Reading a nanobody interface on MinC, side chain by side chain

The surface this nanobody covers is a patch of beta strands and adjoining loops, where charged side chains sit among hydrophobic ones. It belongs to the septum site-determining protein MinC from Clostridia.

Target sequence: MPHYQETVLLCKNVRSGQKLACRGNIVILGDVNPGAEVVAGGNIVVMGCLRGMAHAGALGDQNAVISAYRLSPTQLRIADHITRPPDNEVVTAKNPELARIREDKVVIEKLKI

Starting nanobody: EVQLVESGGGLVQPGGSLRLSCAASGFTFSDYYMSWVRQAPGKGLEWIGRIIWEPLVQYNPSLKSLVTISRDNSKNTLYLQMNSLRAEDTATYYCARVSYDTTALDYWGQGTTVTVSS

Every structure and effect described here is predicted, and none rests on a measurement. Residues are numbered sequentially along each chain, not by an antibody scheme. Each mutant changes the nanobody and is compared with the parent sequence, the best design up to that point.

Q: Will MinC be bound less tightly after changing tryptophan 53 to glycine in CDR2?

A: No, about equally tightly in the prediction, and the parent sequence stays. The starting nanobody has no well-defined binding position, and Gly53 makes no consistent contact, so this says little about what the position needs.

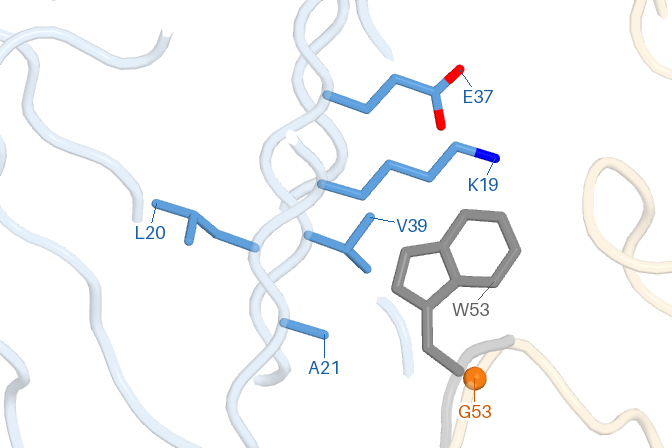
Tryptophan 53 (gray, old) to glycine (orange, new), with MinC's Lys19, Glu37 and Val39 in blue. These views use one predicted model apiece and draw its polar contacts as dashes; the text counts only contacts that most of the models share.

Q: Should leucine 56 to glutamate, in CDR2, be considered a gain-of-binding mutant?

A: No, it is predicted to lose binding, so Leu56 stays. Neither version can be placed reliably on MinC, leaving no contacts to explain the loss.

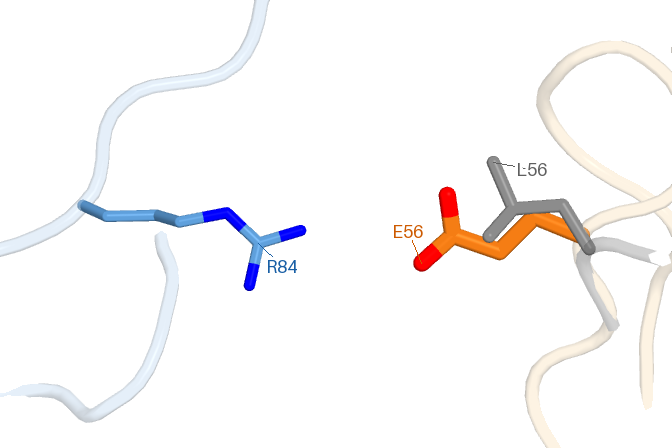
Leucine 56 to glutamate near MinC's Arg84, with the parent overlaid on the mutant's pose.

Q: How does isoleucine 52 to methionine, in CDR2, stack up against the parent sequence?

A: Ahead of it on predicted binding, and the change is kept. The nanobody now takes a defined position, with Met52 against MinC's Ala58. A flexible, unbranched side chain may fit this loop more easily than isoleucine does.

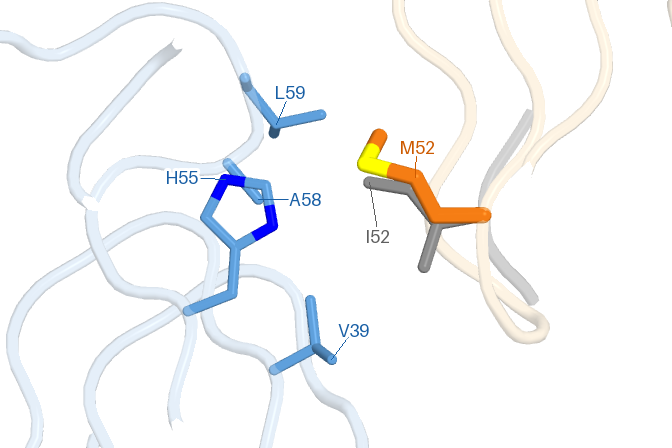
Isoleucine 52 to methionine, with MinC's His55, Ala58 and Leu59.

Q: Will MinC be bound less tightly after changing tryptophan 53 to glutamate?

A: Yes, far less tightly, the model predicts. In the current parent, Trp53 lies against the target's Lys19 and Val39 and hydrogen-bonds to Glu37. The mutant has no clear docking position, plausibly because it removes the ring and brings two negative charges together.

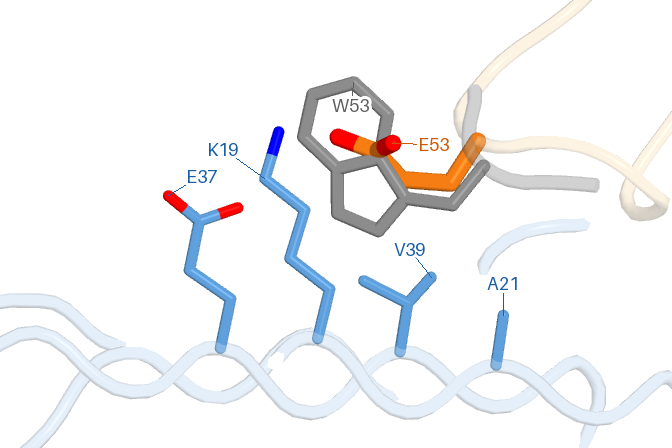
Tryptophan 53 to glutamate, with MinC's Lys19, Glu37 and Val39.

Q: Do arginine 50 to asparagine and proline 55 to tyrosine, together in CDR2, make a gain-of-binding mutant?

A: No, predicted binding falls sharply. Arg50 forms a salt bridge with MinC's Asp80 and a hydrogen bond to its Ala58 backbone, while Pro55 touches MinC's Arg23 and offers it a backbone hydrogen bond. The mutant's placement is uncertain, and neither change can be blamed alone.

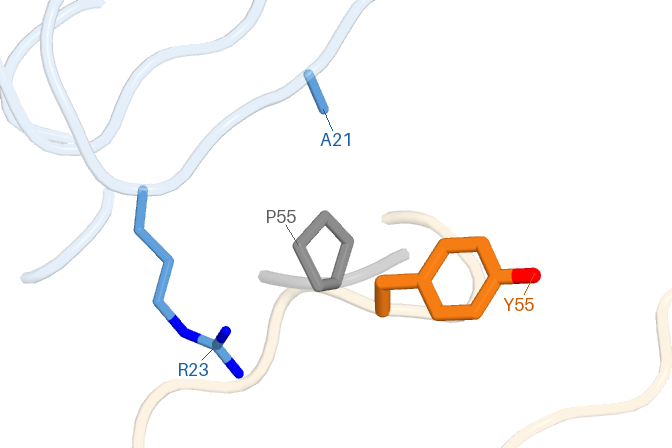
Proline 55 to tyrosine, overlaid on the parent's pose, with MinC's Ala21 and Arg23.

Q: How does tyrosine 33 to arginine, in CDR1, compare with the parent sequence?

A: Far behind it on computed binding. Tyr33 both rests against and hydrogen-bonds to the target's His55, on a strand. With arginine the docking becomes unreliable, suggesting that a flexible, charged chain cannot replace the hydroxyl-bearing ring.

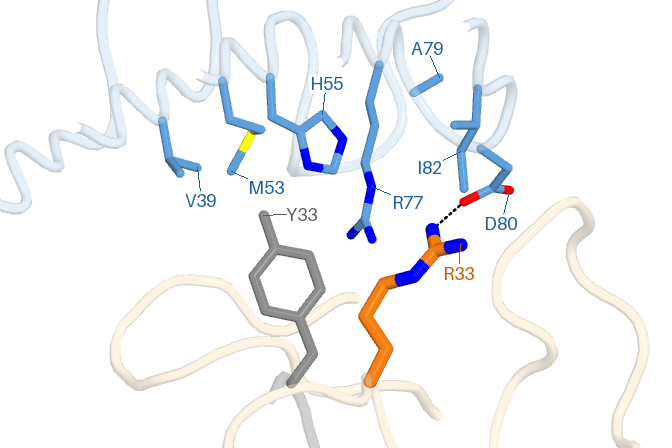
Tyrosine 33 to arginine, with MinC's His55, Arg77 and Asp80.

Q: Will MinC be held less tightly after changing arginine 50 to tyrosine?

A: Yes, the predicted loss is large, and no definite binding position remains. This time Arg50 changes alone. Tyrosine, like asparagine, lacks the charge to pair with the target's Asp80, so that salt bridge is a likely anchor.

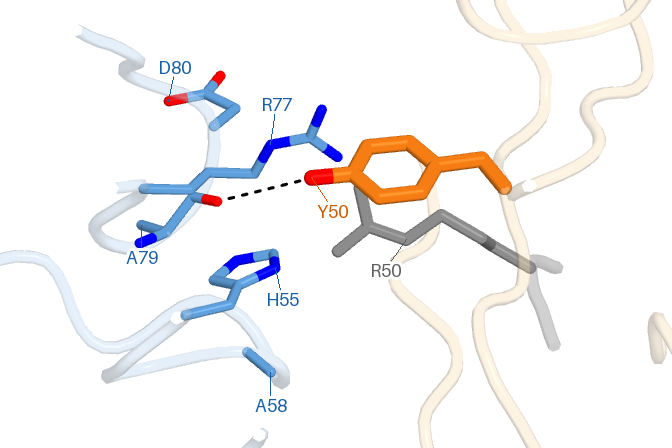
Arginine 50 to tyrosine, with MinC's Ala58 and Asp80.

Q: Should tyrosine 33 to alanine count as a gain-of-binding mutant?

A: No, it loses heavily in the prediction and has no dependable placement. Alanine removes both the ring and the hydroxyl, presumably leaving nothing to reach MinC's His55.

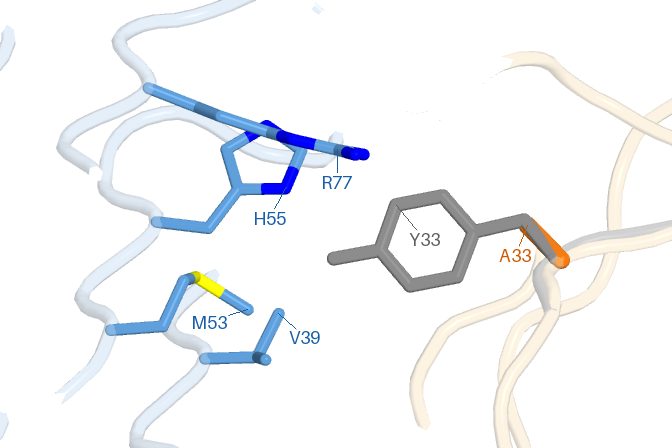
Tyrosine 33 to alanine, overlaid on the parent's pose, with MinC's Met53, His55 and Arg77.

Q: How does tyrosine 100 to arginine, in CDR3, stack up against the parent sequence?

A: Ahead of it on modelled binding, and it becomes the new parent. Both residues hydrogen-bond through their backbone to the target's Gln75 and Arg77. Arginine trades tyrosine's packing against Gln75 for a salt bridge with MinC's Glu37, which probably explains the gain.

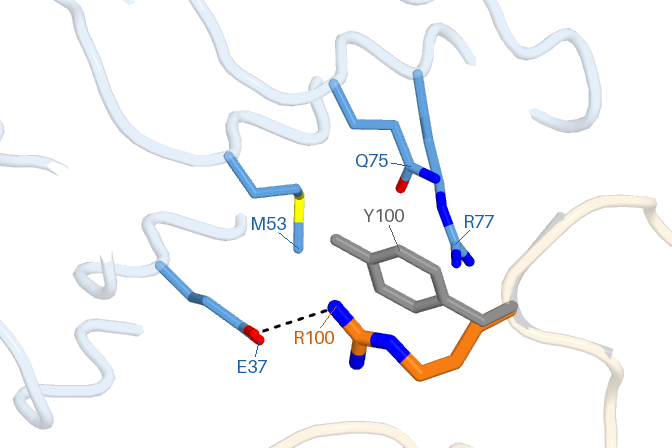
Tyrosine 100 to arginine, with MinC's Glu37, Gln75 and Arg77.

Q: Will MinC be bound less tightly after changing tyrosine 33 to leucine?

A: Yes, much less tightly by prediction, with no settled arrangement. Leucine has hydrophobic bulk, but it is not flat and its side chain cannot hydrogen-bond to the target's His55. Bulk alone appears insufficient.

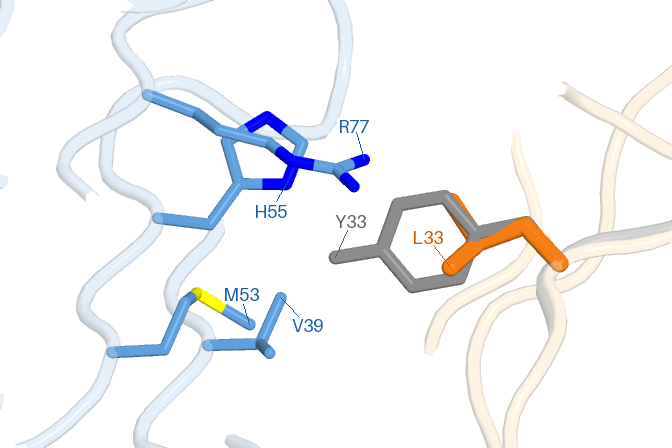
Tyrosine 33 to leucine, overlaid on the parent's pose, with MinC's Val39, Met53 and His55.

Q: Do methionine 52 to tryptophan and proline 55 to glutamine together give a gain of binding?

A: No, they give a large predicted loss and an ill-defined complex. In the parent, Met52 meets MinC's Ala58, and the Pro55 backbone hydrogen-bonds to its Arg23. Tryptophan could be too bulky, or losing proline could loosen the loop, but the effects cannot be separated.

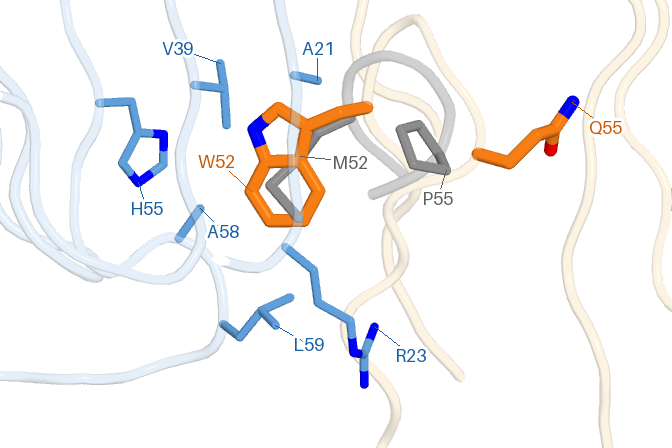
Methionine 52 to tryptophan and proline 55 to glutamine, with MinC's Arg23, Ala58 and Leu59.

Q: Where does arginine 100 to leucine stand against the parent sequence?

A: Behind it on predicted binding. Leu100 keeps the backbone hydrogen bond to the target's Gln75 but loses the one to Arg77, along with the salt bridge to Glu37. This supports the idea that positive charge is useful here.

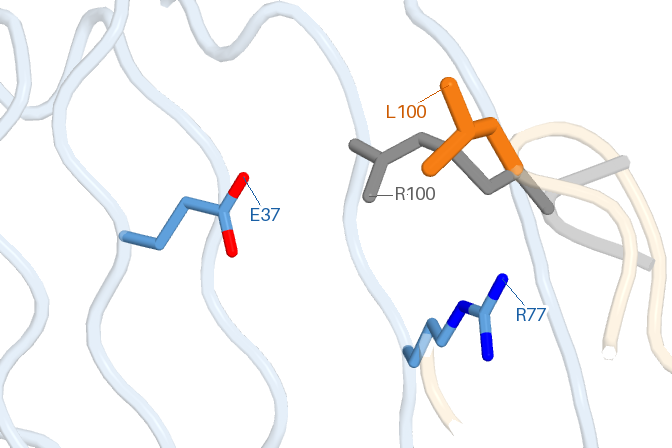
Arginine 100 to leucine, with MinC's Glu37 and Arg77.

Q: Will MinC be bound less tightly after changing tyrosine 33 to histidine?

A: Yes, far less tightly in the model, which cannot place the mutant with confidence. Histidine is aromatic and can hydrogen-bond, but it is shorter, so engaging MinC's His55 may require tyrosine's reach and geometry.

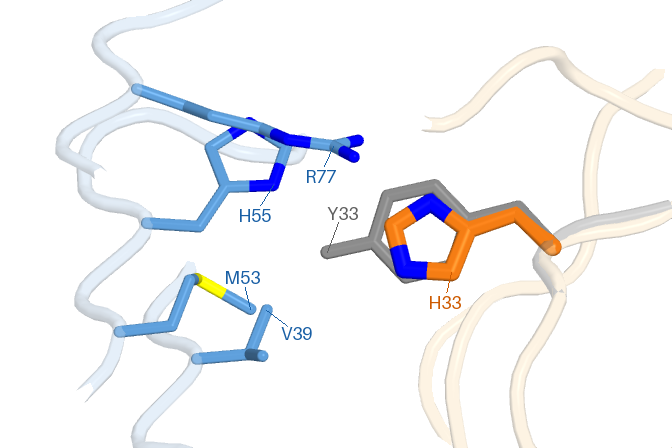
Tyrosine 33 to histidine, overlaid on the parent's pose, with MinC's Met53, His55 and Arg77.

Q: Should tryptophan 53 to tyrosine, combined with threonine 103 to arginine in CDR3, be considered a gain-of-binding mutant?

A: Yes, it is predicted to gain binding, and both changes carry forward. Tyr53 preserves tryptophan's contacts with the target's Lys19 and Val39 and the hydrogen bond to Glu37, and it adds packing against Glu37. Arg103 sits against MinC's Asp80 as threonine does, without a salt bridge. Either change, or both, could be responsible.

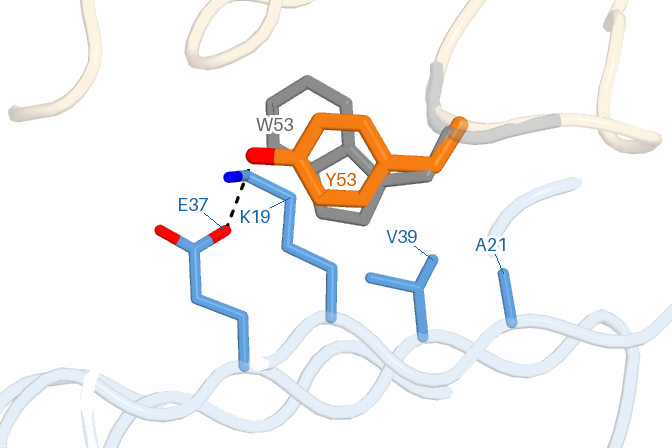
Tryptophan 53 to tyrosine, with MinC's Lys19, Glu37 and Val39.

Q: How does tyrosine 53 to phenylalanine stack up against the parent sequence?

A: Behind it on computed binding, so tyrosine stays. Phenylalanine still touches the target's Lys19, Glu37 and Val39, but has no hydroxyl for the hydrogen bond to Glu37. That missing bond is the likely cost.

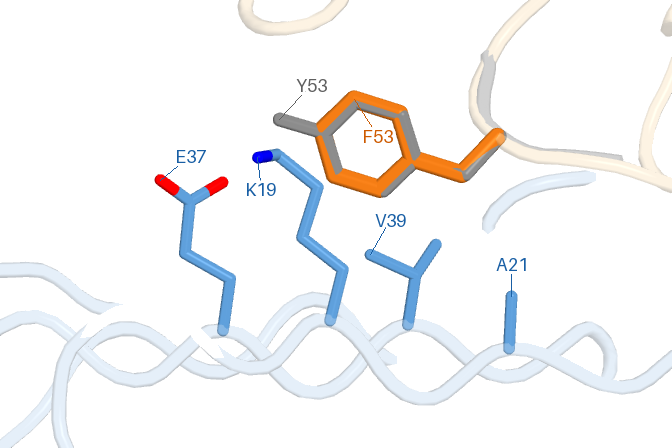
Tyrosine 53 to phenylalanine, with MinC's Lys19, Glu37 and Val39.

Q: Will MinC be bound less tightly after changing arginine 103 to leucine?

A: No, more tightly in the prediction, and the change is kept. Leu103 retains the contact with MinC's Asp80 and also leans on its Arg77, which may suit a neutral neighbour better than another positive charge. Elsewhere, Arg77 gains a hydrogen bond with the nanobody's Tyr33 and loses one with the nanobody's Ser99 backbone, so the benefit may be partly indirect.

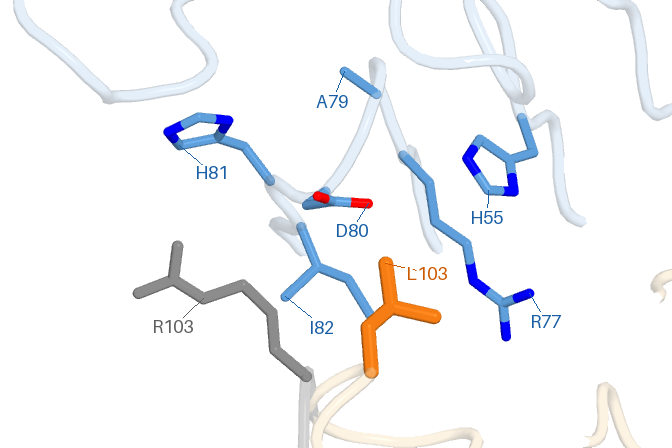
Arginine 103 to leucine, with MinC's Arg77 and Asp80.

That mutant is the best of the series and is predicted to bind far better than the start. It differs from it by carrying Met52, Tyr53, Arg100 and Leu103, and its modelled interface is well defined.

Final nanobody: EVQLVESGGGLVQPGGSLRLSCAASGFTFSDYYMSWVRQAPGKGLEWIGRIMYEPLVQYNPSLKSLVTISRDNSKNTLYLQMNSLRAEDTATYYCARVSRDTLALDYWGQGTTVTVSS

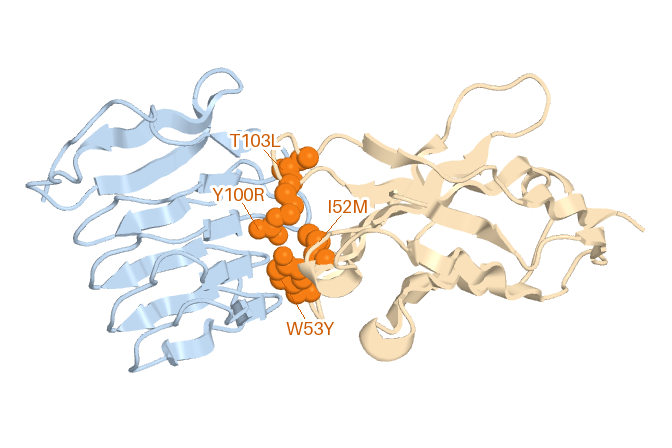
The final complex, with MinC pale blue, the nanobody pale orange and the side chains that differ from the start as orange spheres.

On this face of MinC, the predictions favor well-placed opposite charges: arginine at nanobody position 50 for the target's Asp80, and arginine at 100 for its Glu37. The nanobody's Asp31 also pairs with MinC's Lys19, though no mutant tests it. Tyrosine is favored at two positions where it both packs and hydrogen-bonds: 33, facing the target's His55 and Arg77, and 53, facing its Lys19, Glu37 and Val39.

Around these, the predictions favor medium-sized hydrophobic side chains, with methionine at 52 against MinC's Ala58 and leucine at 103 against its Arg77 and Asp80. The nanobody's Pro55, Leu56 and Gln58 complete the interface, between them covering the target's Cys22, Arg23, Val39 and Leu59. The changes to avoid, by prediction, are replacing Tyr33 or Arg50, putting glutamate at 53 or 56, removing the hydroxyl at 53 or the charge at 100, and combining tryptophan at 52 with glutamine at 55.